# Nanobody variants against an ABM domain-containing protein

The target was an ABM domain-containing protein from the Terrabacteria group.

Target sequence: MIVVRRTYVPNPGTGGSLLALVRQASEEMASAGFGKPRILRTAFGDHGTLITEQPWDSLADYDASRERVRATSAITQVFEQIYPLLAATHNTEVLIEVE

Starting nanobody (VHH), numbered sequentially rather than by an antibody scheme: EVQLVESGGGLVQAGGSLRLFCAASGFSVSFAGMAWLRQAPGKRREWVADINDDGFTFYADSVKDRFTISRDNAKNTVSLQMNSLKPEDTAIYFCARGGNYVPIAERNNDPYYDYWGQGTQVTVSS

Computed backbone of the complex, before any changes:
């Protein structure tokens, strides 16, 4: 199993708006038939950061999804609203579950 | 080993177009942030455009609406289409891979890019 982790750093004063949009993106991912991301916020560490973790059956499934996600206007429209709120490019990590 | 090799530079008249290519090896461009930067004579290197791992594109104000960054995952290449070229676009253009995280305010900051090509010269004559 693969977990795709993304880390978002909001501009000052945009954290609430970012969270609302990330929740909306999570719902659109689920509606499009993808795994629903888990949404996390730091309790300690880099304050204001928002983390999503989305499960995938395999790296091949994730790689194949990139075209479908980019073609799904409901998803891309939400991301177009997210990017202006960020202080940095989001970070993406592709993690392999160790059994 | 990670390598980036730029091509497509040359001499072009103002108002003309060029397309730059960056061939990547040792990693997949589909999982990385990729950027174009440029350095004019006597100036610091400056960020031009980037494309993130999701395929979203971002541009410096000076090139917005004239330049288009794109990615070909099958060929493992990144390209920069440059239209309506101006003499001030004259520079060495570098392809670079962003590290895990490049702050938007630090896109001009060389240490945030972990691999660089050797550069390709673009010269725009008036």
């Amino acid at each position: 199993m693969i977990v795709v982790r993304r880390t978002y750093v909001p501009n000052p004063g945009t954290g609430g708006s970012l969270l609302a949009l990330v929740r909306q993106a999570s719902e659109e991912m689920a509606s499009a038939g993808f795994g629903k991301p888990r949404i996390l916020r730091t309790a300690f560490g880099d304050h204001g950061t928002l983390i999503t973790e989305q499960p995938w059956d395999s790296l091949a499934d994730y790689d194949a999804s990139r075209e479908r996600v980019r073609a799904t206007s409901a998803i891309t429209q939400v991301f177009e609203q997210i990017y202006p709120l960020l202080a940095a490019t989001h970070n993406t990590e592709v993690l392999i579950e160790v059994e | 080993e990670v390598q980036l090799v730029e091509s497509g530079g040359g001499l072009v008249q103002a108002g003309g177009s060029l397309r730059l290519f960056c061939a990547a090896s040792g990693f997949s461009v589909s999982f990385a942030g990729m950027a174009w930067l440029r350095q004019a004579p006597g100036k610091r290197r400056e960020w031009v455009a980037d494309i993130n791992d999701d395929g979203f594109t971002f541009y410096a104000d000076s090139v917005k609406d004239r330049f288009t960054i794109s990615r070909d995952n099958a060929k493992n290449t990144v390209s920069l289409q440059m239209n309506s070229l101006k003499p001030e676009d004259t520079a060495i253009y570098f392809c670079a891979r962003g590290g895990n995280y490049v702050p938007i305010a630090e896109r001009n900051n060389d240490p945030y890019y972990d691999y660089w090509g050797q550069g390709t010269q673009v010269t725009v004559s008036s």

All structures and binding effects were predicted by computation, and none was measured experimentally.

## CDR2 and the margins of the interface

The first mutant combined N52D in CDR2 with N100H in CDR3, and the modelled interface deteriorated relative to the starting nanobody, which remained the working design. Binder Asn52 had formed a hydrogen bond with target Tyr83, while binder Asn100 had only grazed target Asn91. The mutant could not be placed reliably on the target, and the effects of the two replacements could not be separated.

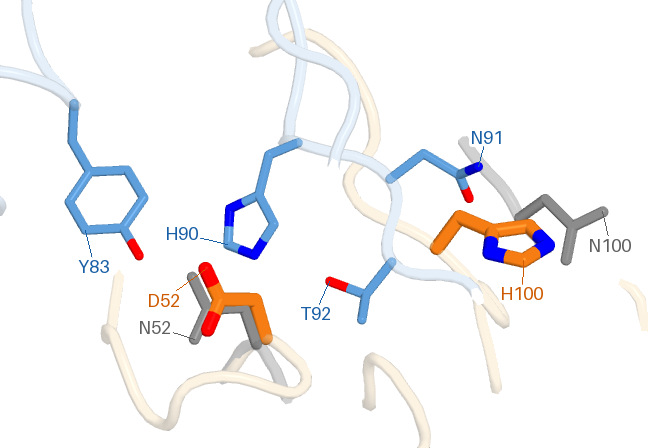
N52D and N100H laid onto the earlier design's pose, with old side chains in gray, new ones in orange, and target Tyr83, His90, Asn91 and Thr92 in blue. In every panel, a dashed line is a polar contact in that particular model; the text counts only contacts that most of the models share.

Pairing S30H in CDR1 with F58M in CDR2 also made the modelled interface deteriorate. Binder Ser30 had lightly touched target Asp63, and binder Phe58 had rested against target Tyr83. No dependable binding arrangement emerged, so lost aromatic packing and crowding by the larger histidine both remained possible causes.

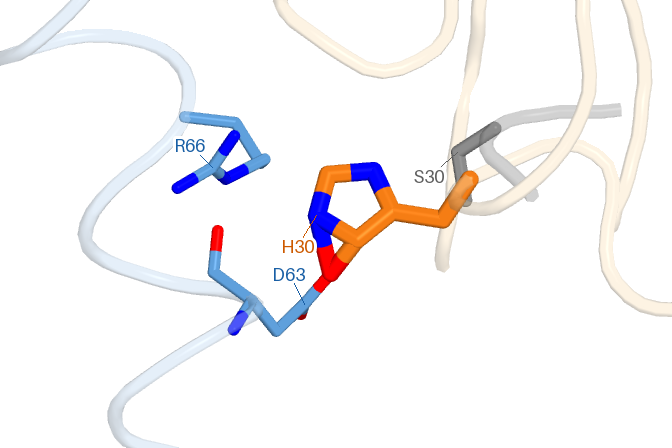
S30H beside target Asp63 and Arg66.

With the single CDR2 replacement F56W, the modelled interface deteriorated. Binder Phe56 had lain against a helical patch formed by target Thr76, Phe79, Glu80 and Tyr83. The larger indole may have fitted this patch poorly, although the mutant's placement was too uncertain to show how.

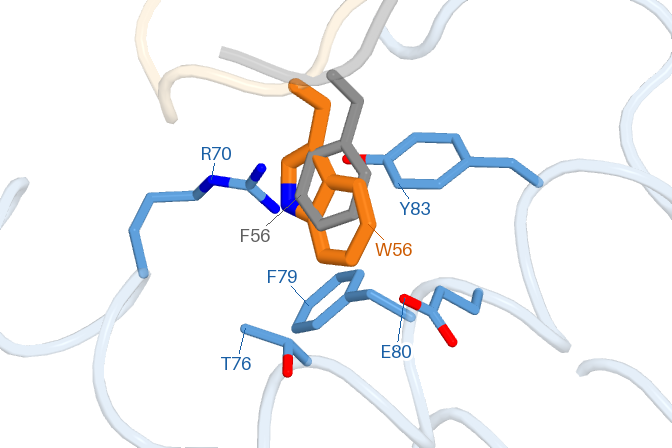
F56W with target Arg70, Thr76, Phe79, Glu80 and Tyr83.

N52M likewise caused the modelled interface to deteriorate. Methionine is longer than asparagine and lacks the amide suited to hydrogen bonding with target Tyr83. No reliable complex was predicted, but the result suggested that binder position 52 was sensitive even without an accompanying replacement.

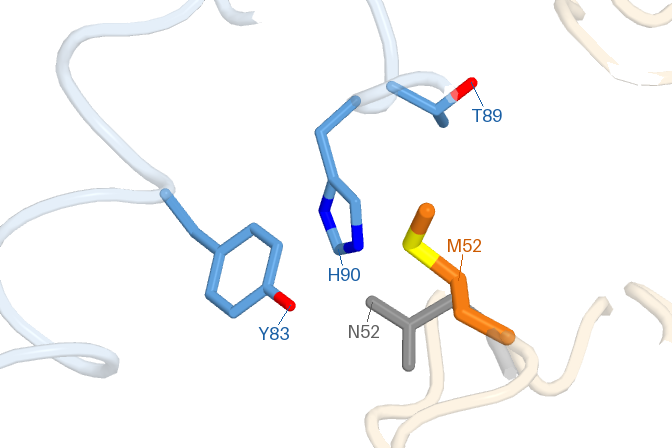
N52M near target Tyr83, Thr89 and His90.

In CDR3, R107L gave a poorer modelled interface. Binder Arg107 had made only glancing contact with target Thr89, yet the leucine mutant had no well-defined position on the target. So slight a contact did not explain the result.

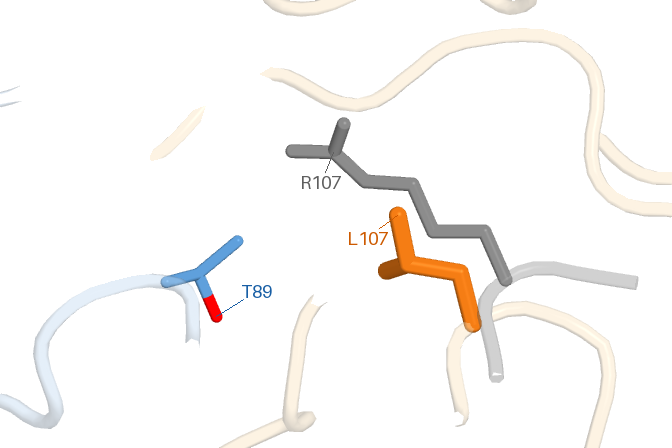
R107L and target Thr89.

When N52Y was introduced in CDR2, the modelled interface deteriorated. Tyrosine can form hydrogen bonds, but its hydroxyl lies much farther from the backbone than the amide of binder Asn52, which had engaged target Tyr83. A mismatch of size and reach was plausible, though there was no trustworthy pose in which to check it.

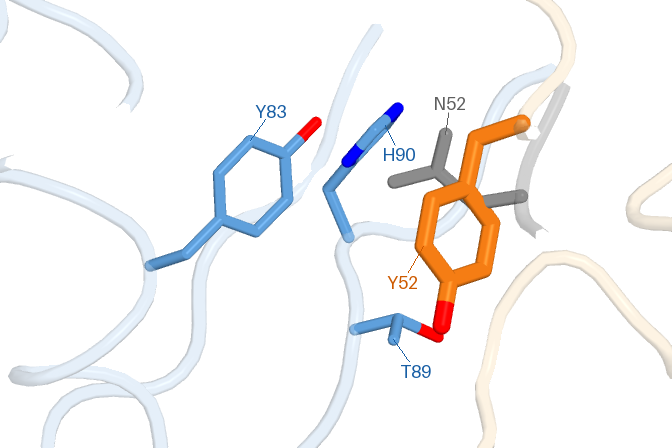
N52Y alongside target Tyr83, Thr89 and His90.

The F56H mutant also showed a deterioration of the modelled interface, and its binding geometry was unresolved. Histidine offered a smaller, more polar ring where phenylalanine had covered target Thr76, Phe79, Glu80 and Tyr83. Together with F56W, this suggested that aromatic character alone was insufficient and that the patch preferred a ring of phenylalanine's dimensions.

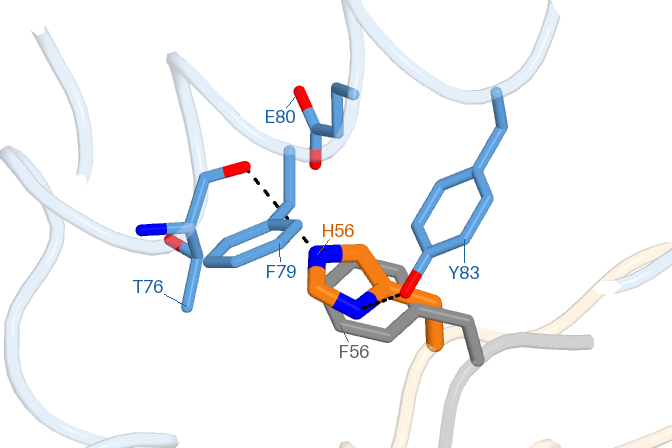
F56H with target Thr76, Phe79, Glu80 and Tyr83.

## CDR3 and the target strands

The CDR3 replacement Y101F improved the modelled interface and entered the working design. Binder Tyr101 had packed against target Val9 and Ala88, whereas Phe101 met Val9 and the strand residues Thr7 and Asn91. Neighbouring binder Asn100 also gained a hydrogen bond to target Asn91. Removing the hydroxyl may have let the ring settle against the strands without the cost of burying a polar group.

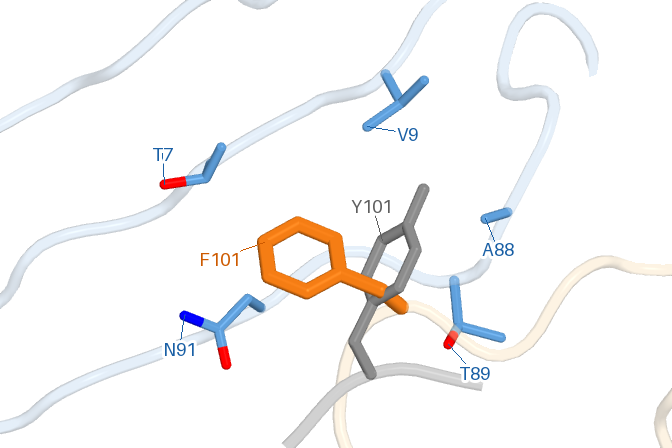
Y101F among target Thr7, Val9, Ala88, Thr89 and Asn91.

Adding G98Q, also in CDR3, improved the modelled interface greatly, and this replacement too was carried forward. Binder Gly98 had no persistent target contact, and Gln98 merely brushed target Thr89. Elsewhere, binder Ser30 gained a backbone hydrogen bond to target Arg66, while the bond from binder Asn100 to target Asn91 disappeared. These modest changes did not account for the size of the gain. Replacing a flexible glycine might have steadied the loop, but that remained an inference.

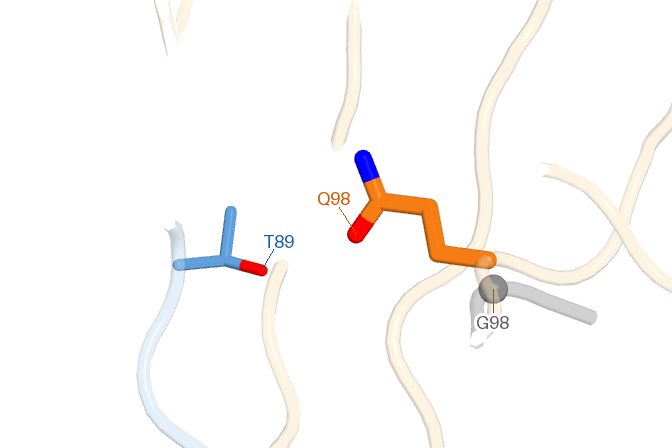
G98Q beside target Thr89.

With F101R, the modelled interface deteriorated sharply against the updated working design. Binder Arg101 kept none of the phenylalanine's packing on target Thr7, Val9 and Asn91, and the nanobody shifted. Binder Asn52 gained contacts with target Thr89, and binder Asp53 packed against target Thr92, but hydrogen bonds to target Arg66 and Tyr83 were lost. A flexible, charged side chain appeared to be a poor substitute for a flat, nonpolar ring on this surface.

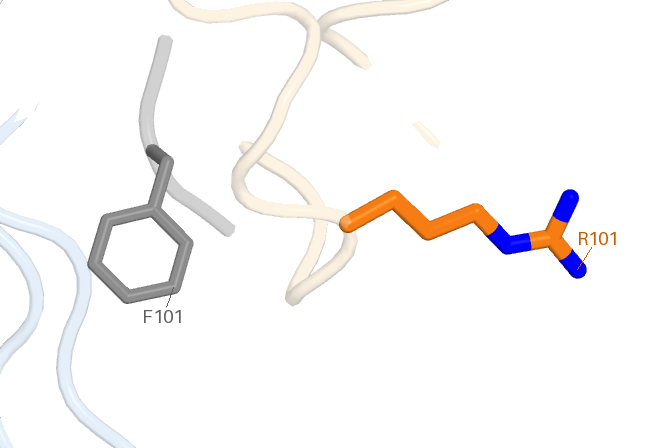
F101R with the old binder laid onto the new pose, and no target residue near enough to be drawn.

## The CDR2 turn and the CDR3 contacts

Together, D54I and F56Y in CDR2 left the modelled interface essentially unchanged, and the pair was not adopted. Binder Asp54 had formed a salt bridge with target Arg6, a backbone hydrogen bond to Arg70 and a hydrogen bond to Tyr83. Isoleucine instead packed against target Phe79 and His90. Binder Tyr56 kept the contacts with target Thr76, Phe79 and Tyr83, but not Glu80. Target Arg66 lost its backbone hydrogen bonds with binder Ser30 and Asp53, but also its proximity to the like-charged binder Arg71. The gains and losses may have roughly cancelled.

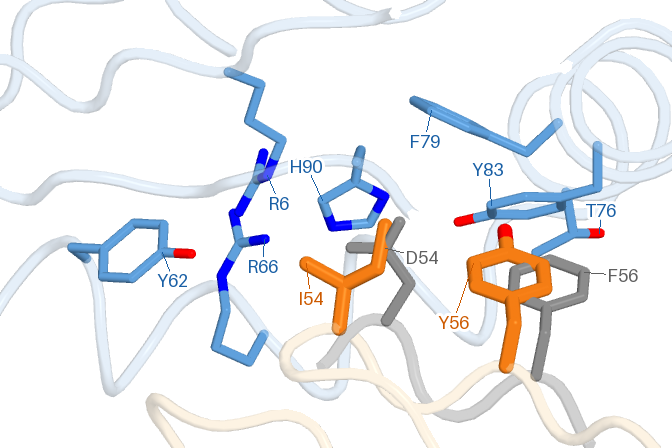
D54I and F56Y with target Arg6, Tyr62, Arg66, Thr76, Phe79, Tyr83 and His90.

I104D in CDR3 produced a large deterioration of the modelled interface. Binder Ile104 had packed against target Ala87 and Ala88 and shared a main-chain hydrogen bond with Ala87, whereas aspartate made no lasting contact. Alanine methyl groups offer a carboxylate nothing in exchange for its water, and losing the packing probably released the backbone as well. Hydrogen bonds to target Arg66 and Tyr83 also disappeared, and new contacts from binder Asn52 and Tyr112 did not compensate.

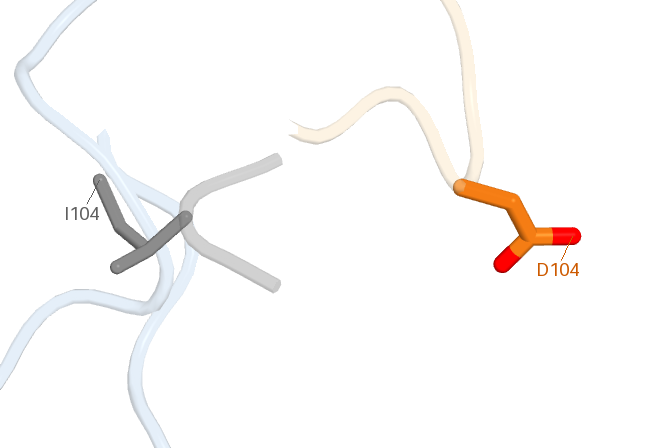
I104D with the old binder superimposed on the new pose, and no target residue within drawing range.

The modelled interface also deteriorated markedly with N52L. In the working design, binder Asn52 lay against target His90, and leucine extended this packing to Tyr83 and Thr89. However, binder Asp54 lost its salt bridge with target Arg6, and the backbone hydrogen bonds to target Arg66 disappeared, although binder Asn100 regained its bond to target Asn91. More local packing thus did not mean a better design. Given the earlier methionine and tyrosine mutants, a compact, polar amide seemed best suited to this part of CDR2.

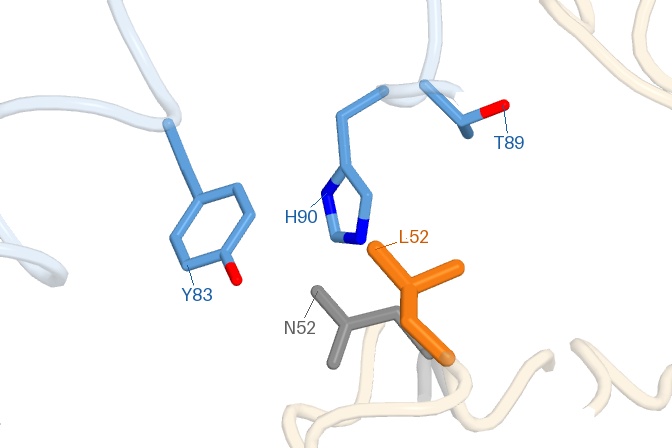
N52L next to target Tyr83, Thr89 and His90.

A mutant carrying F101Y and D114E in CDR3 had a poorer modelled interface. Binder Tyr101 touched the same target residues as phenylalanine, namely Thr7, Val9 and Asn91, and neither acid at binder position 114 engaged the target consistently. Target Arg66 lost its hydrogen bond with binder Ser30 and its proximity to binder Arg71. The outcome agreed with the earlier preference for phenylalanine, but the local contacts did not explain it, and D114E may have contributed.

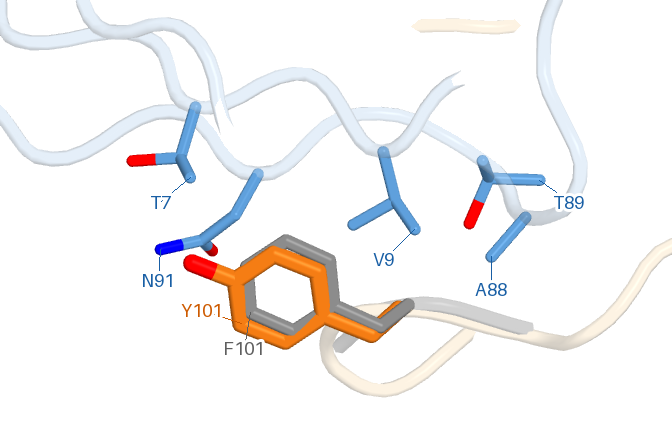
F101Y with target Thr7, Val9, Ala88, Thr89 and Asn91.

## CDR1, CDR2 and the target helices

Combining F31Q in CDR1 with D53W in CDR2 made the modelled interface deteriorate severely. Binder Phe31 had packed against target Leu59, Tyr62, Asp63 and Arg66. Binder Asp53 had formed hydrogen bonds with target His90 and Thr92, as well as a backbone hydrogen bond to Arg66. The mutant yielded no credible pose. Either the loss of a nonpolar ring or the exchange of a small hydrogen-bond acceptor for a bulky indole could have been responsible.

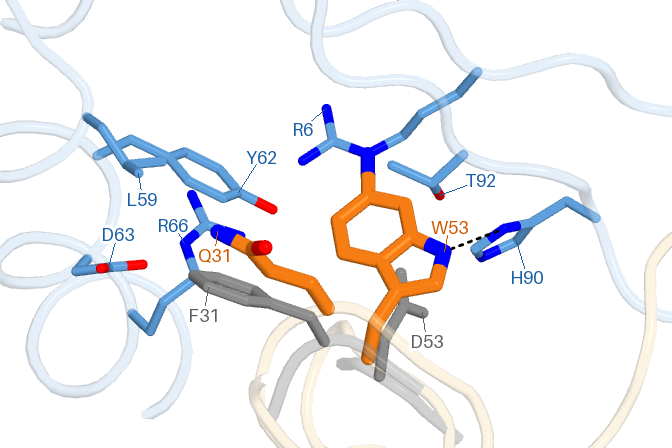
F31Q and D53W with target Arg6, Leu59, Tyr62, Asp63, Arg66, His90 and Thr92.

D53Y with F58R, both in CDR2, brought another large deterioration of the modelled interface. The pair removed the carboxylate that had engaged target His90 and Thr92 and the ring that had rested on target Tyr83, and the nanobody could no longer be positioned with confidence. Both mutants with an aromatic residue at binder position 53 had therefore fared badly, although neither isolated that replacement.

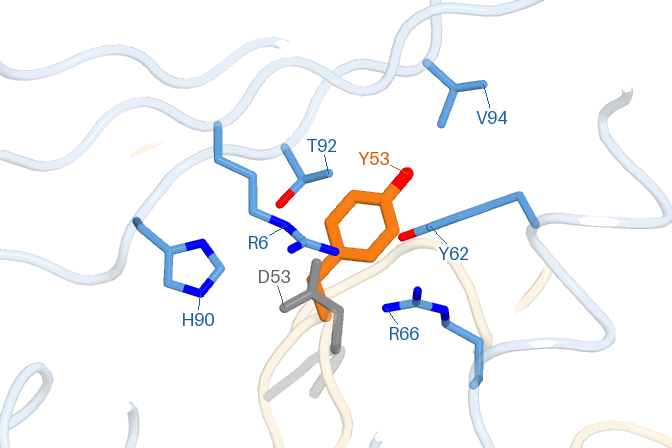
D53Y among target Arg6, Tyr62, Arg66, His90, Thr92 and Val94.

F56W was tested again, now alongside binder Gln98 and Phe101, and the modelled interface again deteriorated. This time the contacts could be inspected, and tryptophan covered target Thr76, Phe79, Glu80 and Tyr83 just as phenylalanine had. The losses lay elsewhere, in the backbone hydrogen bonds from binder Ser30 and Asp53 to target Arg66 and the bond from binder Asp54 to target Tyr83. Accommodating the larger ring may have displaced the surrounding loops.

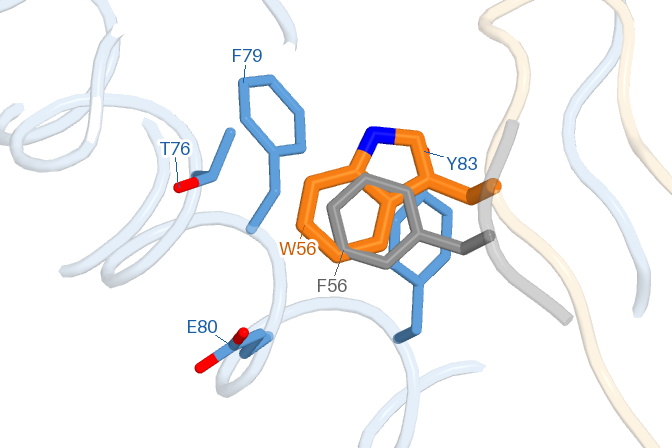
F56W against target Thr76, Phe79, Glu80 and Tyr83.

D54L made no appreciable difference to the modelled interface, so the working design kept aspartate. Leucine exchanged the salt bridge with target Arg6 and the hydrogen bonds to Arg70 and Tyr83 for packing on Arg6, Phe79 and His90. Binder Asp53 gained packing on target Thr92, while target Arg66 again lost both its backbone hydrogen bonds with the binder and its closeness to binder Arg71. As in the mutant containing D54I, nonpolar contact seemed able to stand in for charge pairing at a site with both basic and aromatic neighbours.

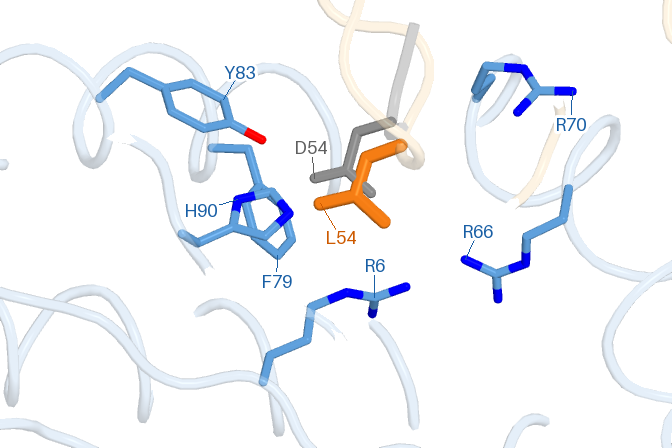
D54L with target Arg6, Arg66, Arg70, Phe79, Tyr83 and His90.

When F56Y in CDR2 was paired with N108D in CDR3, the modelled interface improved, and both replacements joined the working design. Binder Tyr56 retained the packing on target Thr76, Phe79, Glu80 and Tyr83 and also reached Arg70, although binder Asp54 lost its hydrogen bond to target Tyr83. Binder residue 108 had no sustained target contact in either form. Tyrosine's longer reach from the same six-membered ring offered a plausible explanation, but an effect of Asp108 on charge or loop shape could not be excluded.

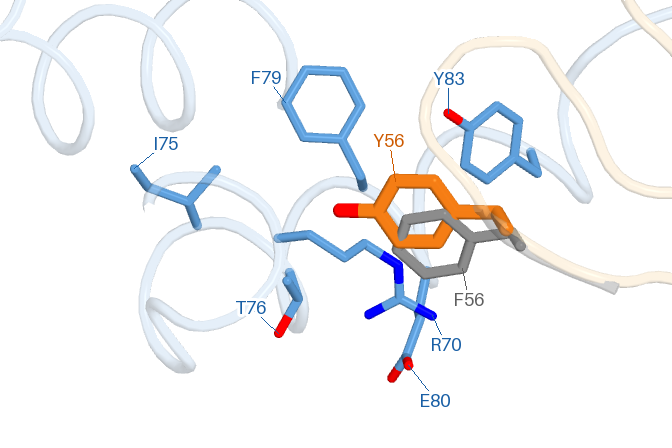
F56Y with target Arg70, Ile75, Thr76, Phe79, Glu80 and Tyr83.

## The interface as a whole

The best design overall carried F56Y, G98Q, Y101F and N108D. Its modelled interface was greatly improved over that of the starting nanobody and was predicted with confidence.

Final sequence: EVQLVESGGGLVQAGGSLRLFCAASGFSVSFAGMAWLRQAPGKRREWVADINDDGYTFYADSVKDRFTISRDNAKNTVSLQMNSLKPEDTAIYFCARQGNFVPIAERDNDPYYDYWGQGTQVTVSS

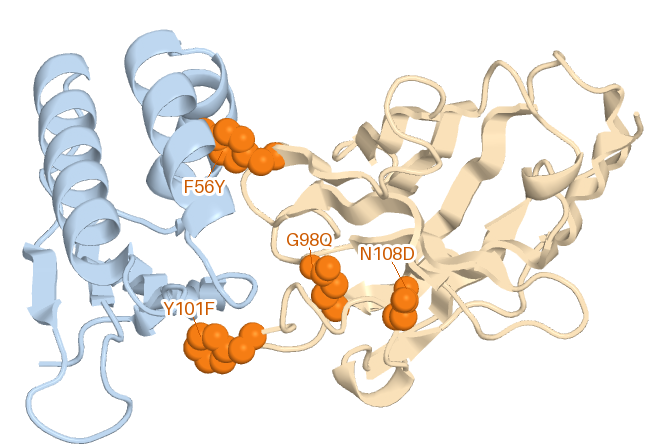
The whole final complex, with the target in pale blue, the binder in pale orange and the side chains that differ from the start as orange spheres.

The predictions favored a binder that laid aromatic rings on the target helices: Phe31 against target Leu59, Tyr62, Asp63 and Arg66, Phe58 against target Tyr83, and tyrosine or phenylalanine at position 56 on the patch around target Phe79. Between these rings they favored short polar side chains, with binder Asn52 beside target Tyr83 and His90, and binder Asp53 bonded to target His90 and Thr92. The evidence for binder positions 31, 53 and 58 came only from contacts and paired replacements. Binder position 54 was more permissive, accepting either aspartate paired with target Arg6 or a branched nonpolar residue.

In CDR3, the predictions favored phenylalanine at position 101 against target Thr7, Val9 and Asn91, and the nonpolar Ile104 against target Ala87 and Ala88. Main-chain hydrogen bonds joined binder Val102 and Ile104 to target Thr89 and Ala87, respectively. Glutamine was strongly preferred to glycine at binder position 98, and arginine was preferred to leucine at 107, despite little direct contact at either site. The changes to avoid in the binder, on these predictions, were bulky or hydrophobic residues at 52, tryptophan or histidine at 56, charged side chains at 101 and 104 and, less certainly, large aromatic residues at 53.